# Substitutions in a minibinder against a YlmC/YmxH sporulation protein

A phenylalanine sits on a strand of the target, a clostridial YlmC/YmxH family sporulation protein, in a site that also takes in the N-terminus and a short helix. The starting binder was an 87-residue miniprotein. All structures and outcomes here were computed, not measured.

Target: MTLGDLKQKDVINTLTGASLGKPMDIEFCANDGRVNALVVPGEFSLSALLRGERCGVAIPWDNICKIGDDVILVEIAECLTSR

Starting binder: LKKLVKKFKKRLKNAKNSKVRISLRNDYFDDIYLEGMSPEQAIKIVSKLLEAGDEEALEGILAILIILKKQGDYDTITSIFDKLESQ

Modelled complex:
Amino acid sequence: MTLGDLKQKDVINTLTGASLGKPMDIEFCANDGRVNALVVPGEFSLSALLRGERCGVAIPWDNICKIGDDVILVEIAECLTSR
Amino acid sequence: LKKLVKKFKKRLKNAKNSKVRISLRNDYFDDIYLEGMSPEQAIKIVSKLLEAGDEEALEGILAILIILKKQGDYDTITSIFDKLESQ
């Protein structure tokens, strides 16, 4: 699977059912070359859109449950994404 | 170019807990394989990124070198450095 394939997939949080958008960045650990995180836009927020702010959310690679053909299923606890 | 290769060698050698983040919005990185790359694939992608030459492309080259290090393919890493220094 290429990065070109990966970036086309929708990221879905299985705990909330929310779409987190498509991958924006990927982060590697320089020490061992493992993938550290997948960066996504996050849940849509009208107030953030009106402020012109859309920060990326780094999803730890260990929280990815499945990478399918069209979707990436992640499990993110509410305390990791809140505030 | 000689300074660039020295920077790559230093970053690979001193890769303590450093992270390398690359943007997926840039099509330059589309051909990178997450699971690993053959020497031919890696060299081909590095050559394309070097022609682009911007800061994002250079971070992509570092990501490829890091993936090769994970695979244990130090021969390909050496070959890439030799190509870069000869140009």

Target residues are labelled as such; all others are the binder's.

## 1. F29T + D30N + K70M

Loop residue F29 grazed target L3, D30 formed a salt bridge with target K7, and K70, in helix 3, lay against target G33. The mutant was classified as affinity-enhancing in the prediction and became the best design so far.

T29 packed against target L3, and M70 kept the old contact. N30 retained its backbone bonds to target T2 and G4 and hydrogen-bonded to target K7. The smaller threonine may have let the loop settle closer, though no substitution was tested alone.

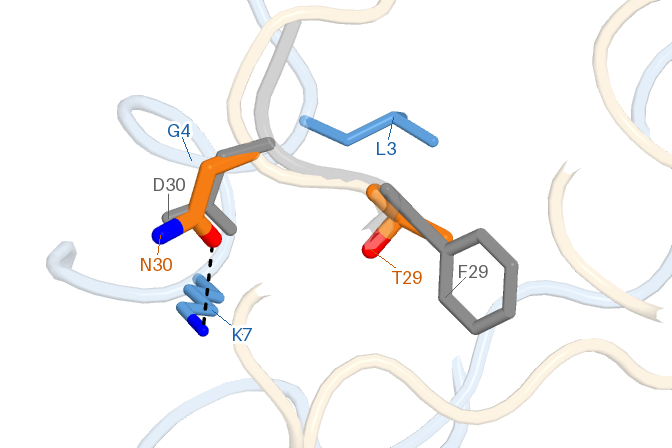
D30N + F29T by target L3, G4 and K7, with old side chains gray, new ones orange and target residues blue. Here and below, any dashes link polar atoms that lie close in one sampled model; the text goes by what most predictions agree on, which may be fewer bonds.

## 2. I22Y + L24Y + Y33Q + M70Q

I22, on the binder's strand, paired with target I26, while L24 nestled among target L3, K7 and P23 through I26. Y33 touched target T2, and M70 target G33. Against the best design so far, this candidate ranked far lower for predicted binding.

It had no reliable pose. Two tyrosines may have overcrowded the strand pairing.

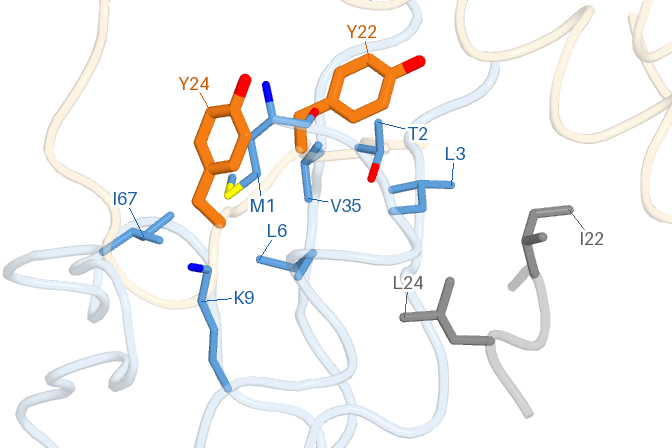
L24Y + I22Y overlaid on the earlier pose, with target M1, L3 and L6.

## 3. V20T + D31F + L34D

V20 paired with target F28, D31 brushed target T2, and L34 lay against target L3, F28 and W61. Predicted binding was greatly diminished.

The complex could not be modelled with confidence. Placing aspartate among three hydrophobic side chains was a plausible cause.

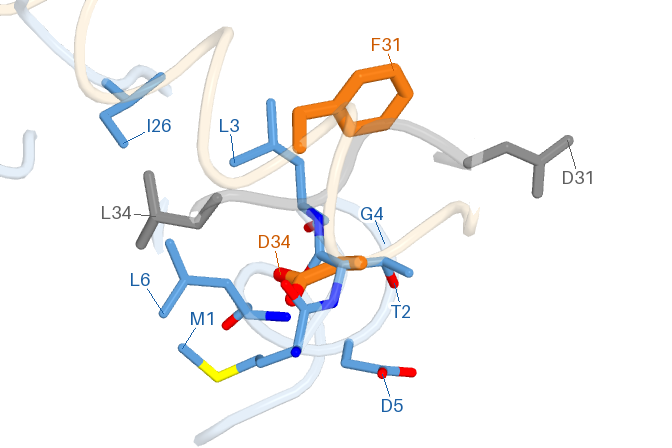
L34D + D31F overlaid on the earlier pose, with target T2, L3 and I26.

## 4. A15L + T29I + D31M

A15 had no stable contact, T29 rested on target L3, and D31 skimmed target T2. Together, these substitutions impaired modelled binding.

L15 reached target A30, I29 added target G4 and K7, and M31 made no lasting contact. However, N26 and D27 lost their bonds to target K7, perhaps outweighing the extra packing.

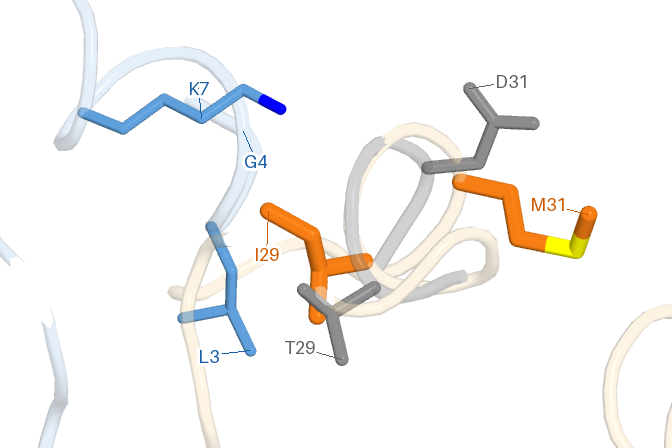
T29I + D31M beside target L3, G4 and K7.

## 5. A15M + L24Q + R25K + D31Q

A15 and D31 contributed little contact. L24 occupied its niche by target L3 and I26, and R25 touched target M24. The predicted classification was strongly affinity-reducing.

No dependable pose emerged. Polar glutamine probably suited the largely nonpolar niche poorly.

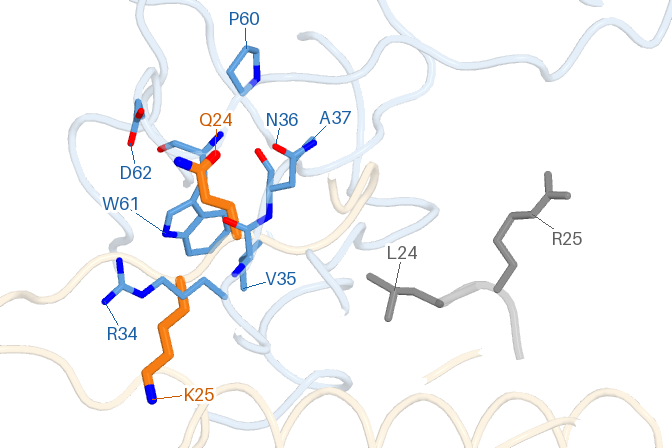
L24Q + R25K overlaid on the earlier pose, with target R34, V35 and W61.

## 6. D31L + Y33I + L34P

D31 and Y33 lay by target T2, and the L34 backbone bonded to target M1. The variant ranked below the best design so far for computed binding.

The pose shifted. P34 still touched target L3 and W61 but bonded to target V35 instead of M1, I33 grazed target V35, and L24 lost target L3. Proline lacks a backbone NH, which may have upset the pairing with the target's N-terminus.

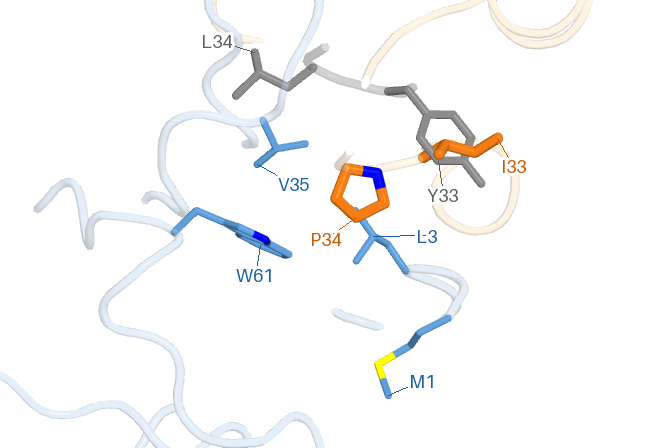
L34P + Y33I with target M1, L3, V35 and W61, the old binder overlaid on the new pose.

## 7. V20I + L24M + L34Q + I67E

V20, L34 and I67, the last from helix 3, all contacted target F28, and L24 sat against target I26. Expected binding fell sharply.

The pose became uncertain. Glutamine and glutamate would both be poor replacements for the hydrocarbon around the target phenylalanine.

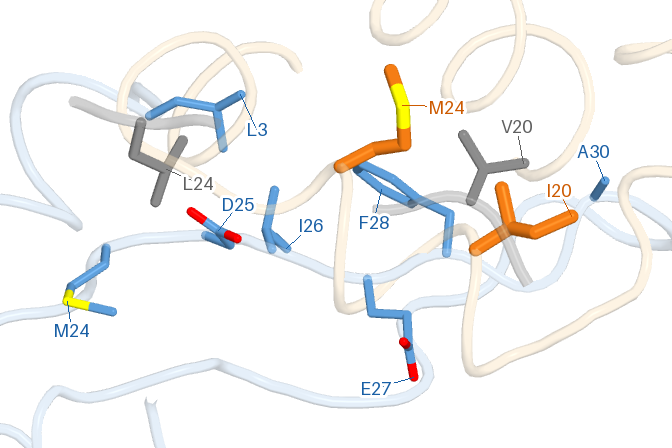
L24M + V20I overlaid on the earlier pose, with target I26, F28 and A30.

## 8. R21G + L24G + R25E + L34Q

R21 formed a salt bridge with target E27, R25 touched target M24, and both leucines packed against target L3. This combination severely weakened predicted binding.

No convincing complex formed. The glycines removed two well-connected side chains and probably loosened the strand.

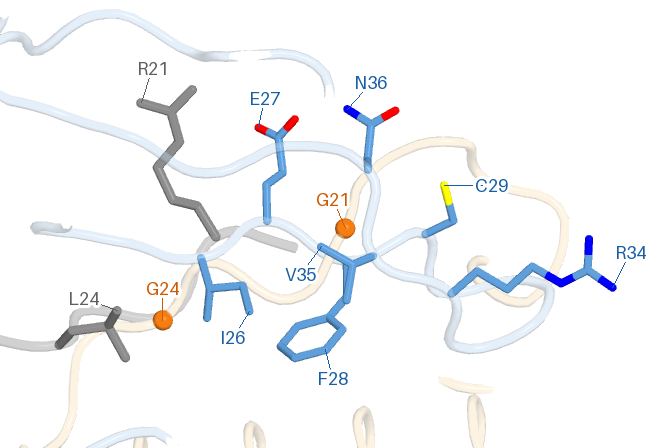
L24G + R21G overlaid on the earlier pose, with target I26, E27 and F28.

## 9. N30H + E35M + I67M

N30 hydrogen-bonded to target K7, E35 to the backbone of target M1, and I67 touched target F28. The mutant was computed to be strongly affinity-reducing.

H30 kept its backbone bonds but only packed against target K7. M35 lost target M1, while M67 stayed on target F28. Losing hydrogen bonds at both ends of the target's N-terminal segment may explain the drop.

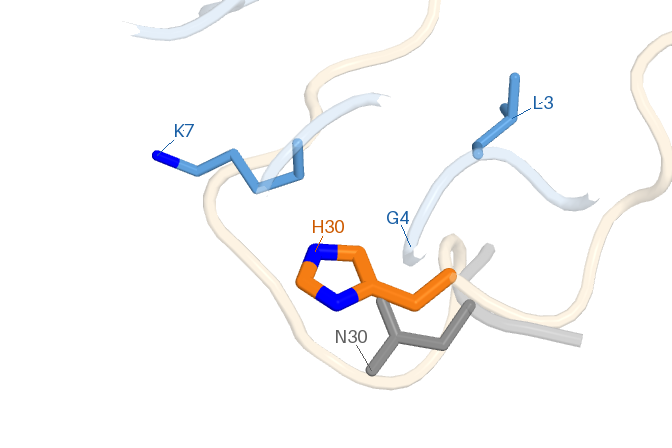
N30H beside target L3, G4 and K7.

## 10. R21K + L24W + R25W + I66W

R21 bridged to target E27, L24 and R25 contacted target M24, and I66 touched target F28 and G33. Predicted binding ranked far beneath that of the best design so far.

The binder found no trustworthy placement, possibly because three tryptophans were too bulky.

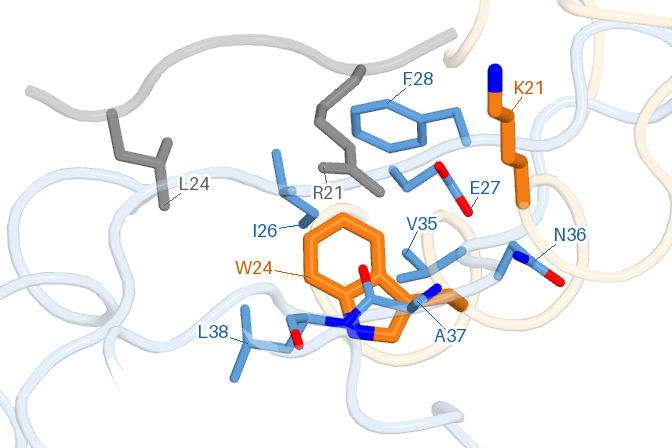
L24W + R21K overlaid on the earlier pose, with target I26, E27 and F28.

## 11. L12F + E35N + I67V

L12, in helix 1, grazed target A30. E35 held target M1, and I67 met target F28. Modelled binding was diminished.

F12 and V67 made no stable contacts, and N35 only brushed target M1. The shorter side chains at 35 and 67 apparently fell short of their partners.

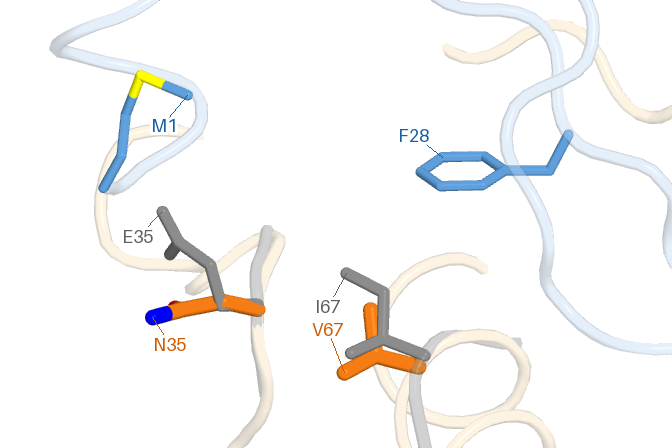
E35N + I67V with target M1 and F28.

## 12. S18N + R21Q + I22A + L24M

S18, I22 and L24 made backbone hydrogen bonds to target A30, I26 and M24, respectively, and R21 paired with target E27. The substitutions greatly impaired predicted binding.

No pose was credible. Losing the R21 charge and the packing of I22 against target F28 could both have mattered.

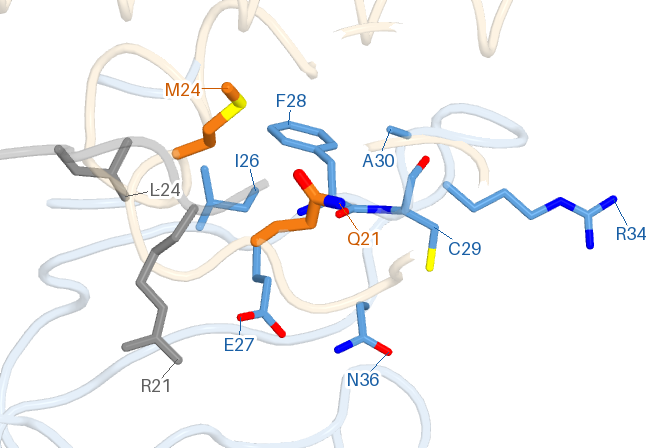
L24M + R21Q overlaid on the earlier pose, with target I26, E27 and F28.

## 13. A15P + K19I + V20I + I66L

A15 made no steady contact. K19 lay across target E27, C29 and N36, V20 contacted target F28 and A30, and I66 touched target F28 and G33. The prediction classed this candidate as affinity-enhancing, and it became the best design so far.

Both isoleucines kept the old contacts, L66 stayed on target F28, and P15 remained off the interface. R21 gained a salt bridge to target D25, and K69 and M70 reached target D32. Isoleucine favors strands and may have steadied this one. V20I had also been in candidate 7, suggesting that its companions caused that loss.

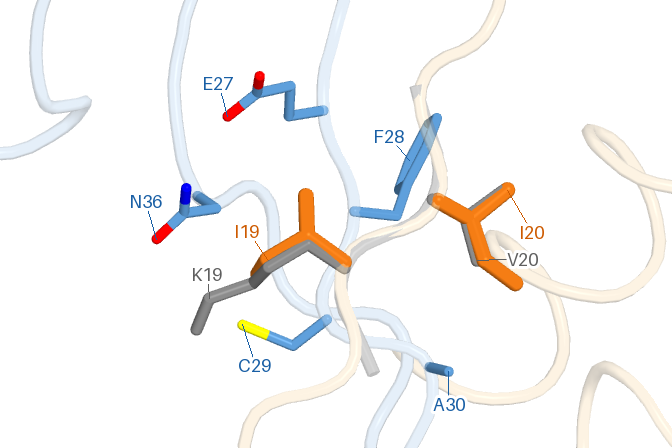
K19I + V20I with target E27, F28, C29, A30 and N36.

## 14. K10R + Y33D + Y74D

K10 and Y74, in helices 1 and 4, had no stable target contacts, while Y33 rested on target T2. The variant ranked higher for predicted binding and was carried forward as the best design so far.

R10 and D74 stayed off the interface, and D33 only brushed target M1 and T2. Elsewhere, R25 formed a salt bridge with target D25, and N26 regained a bond to target K7 lost in candidate 13. The substituted residues' own contacts did not explain the gain.

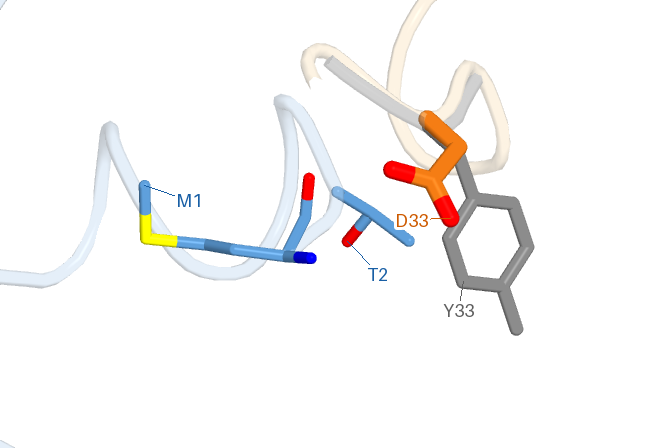
Y33D beside target M1 and T2.

## 15. R25Q + N26D + E35K

R25 paired with target D25, N26 bonded to target K7, and E35 to the target M1 backbone. Expected binding was reduced.

All three bonds disappeared, leaving glancing contacts. Glutamine could not supply arginine's charge, and lysine may have been repelled by the target's N-terminal amino group.

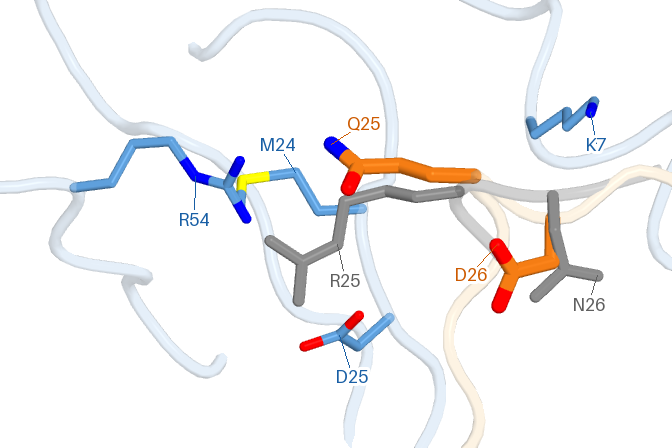
R25Q + N26D with target K7, M24, D25 and R54.

## 16. R21T + D33Y + M70E

R21 spanned target D25, E27 and V39, D33 skimmed target M1 and T2, and M70 lay along target D32 to R34. The set badly impaired computed binding.

No reliable pose remained. Earlier designs had tolerated Y33, so the likelier causes were the lost arginine or the new acid near target D32.

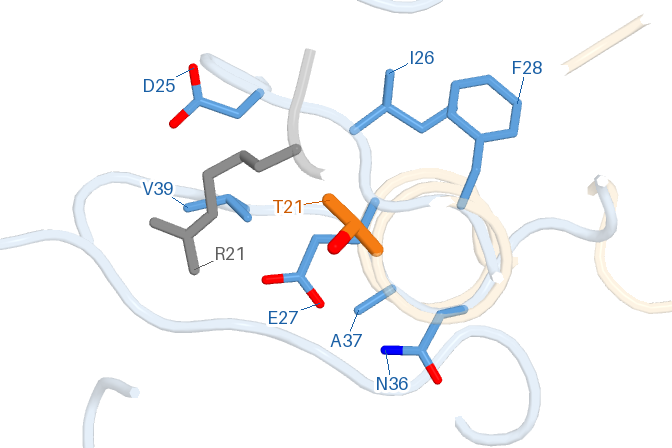
R21T overlaid on the earlier pose, with target D25, E27 and V39.

## 17. I20V + R25F + N30E

I20 packed on target A30, R25 bridged to target D25, and N30 hydrogen-bonded to target K7. The predicted effect was strongly affinity-reducing.

V20 lost that packing, and F25 kept target M24 but no salt bridge. E30 did form one with target K7, yet N26 lost its bond there. Since aspartate at 30 also bridged in the starting design, this charge pair seemed insufficient to lift a design.

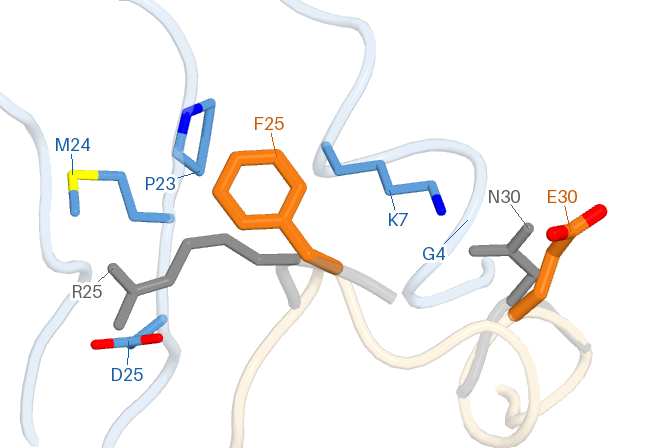
N30E + R25F with target G4, K7, M24 and D25.

## 18. L12W + S23Y + T29F + M70I

L12 grazed target A30, S23 target M24 and D25, and T29 target L3 and G4. M70 ran along target D32 to R34. The candidate ranked lower for predicted binding than the best design so far.

W12 made no stable contact, F29 brushed target L3, and I70 kept only target G33. Y23 packed on target D25, while R21 lost its salt bridge to target E27, perhaps displaced by the nearby ring.

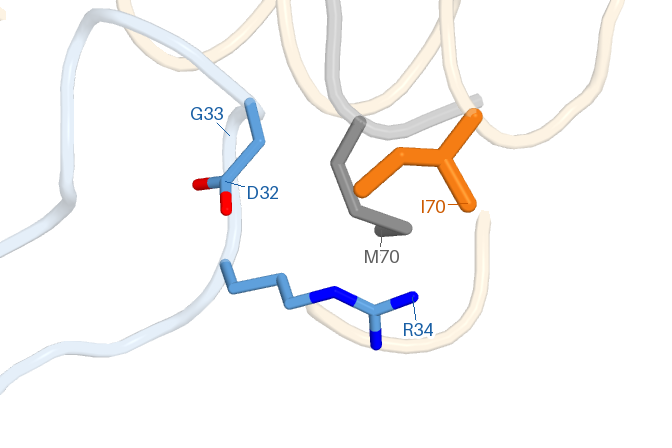
M70I beside target D32, G33 and R34.

## The final design

Candidate 14 was the best overall, with a confidently modelled interface and far better predicted binding than the start. It carried K10R + A15P + K19I + V20I + F29T + D30N + Y33D + I66L + K70M + Y74D.

Final binder: LKKLVKKFKRRLKNPKNSIIRISLRNDYTNDIDLEGMSPEQAIKIVSKLLEAGDEEALEGILAILLILKMQGDDDTITSIFDKLESQ

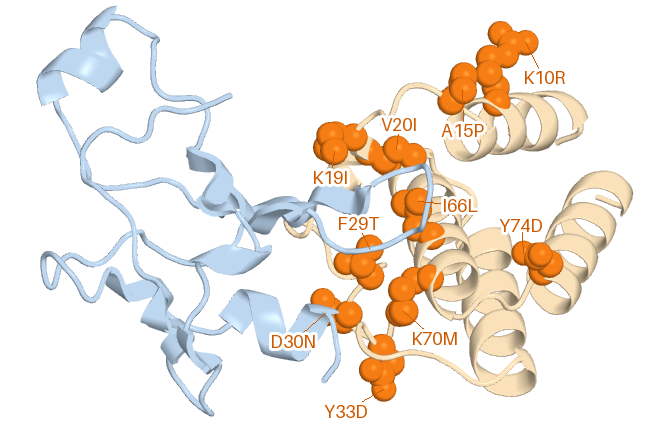
The final complex, with the target pale blue, the binder pale orange and side chains changed from the start as orange spheres.

## What the target wants

The predictions favored a binder segment, residues 18 to 24, pairing backbone to backbone with target M24 to A30, and a loop, residues 30 to 35, following target M1 to G4. Between them, aliphatic I22, L34, L66 and I67 surrounded target F28, while L24, I32 and L34 covered target L3. Every candidate that replaced L24 lost its pose, although each carried other substitutions too.

Around this core, the models favored isoleucine at 19 and 20, arginines at 21 and 25 facing target E27 and D25, and N26, D27 and N30 around target K7. They also favored glutamate at 35 for the target's N-terminus and methionine at 70 along target D32 to R34.

The predictions argued against polar residues or proline at 34, large aromatics at 22 and 24, and giving up R21, R25 or E35 or the bonds to target K7. These preferences all came from grouped substitutions, so each remains an inference.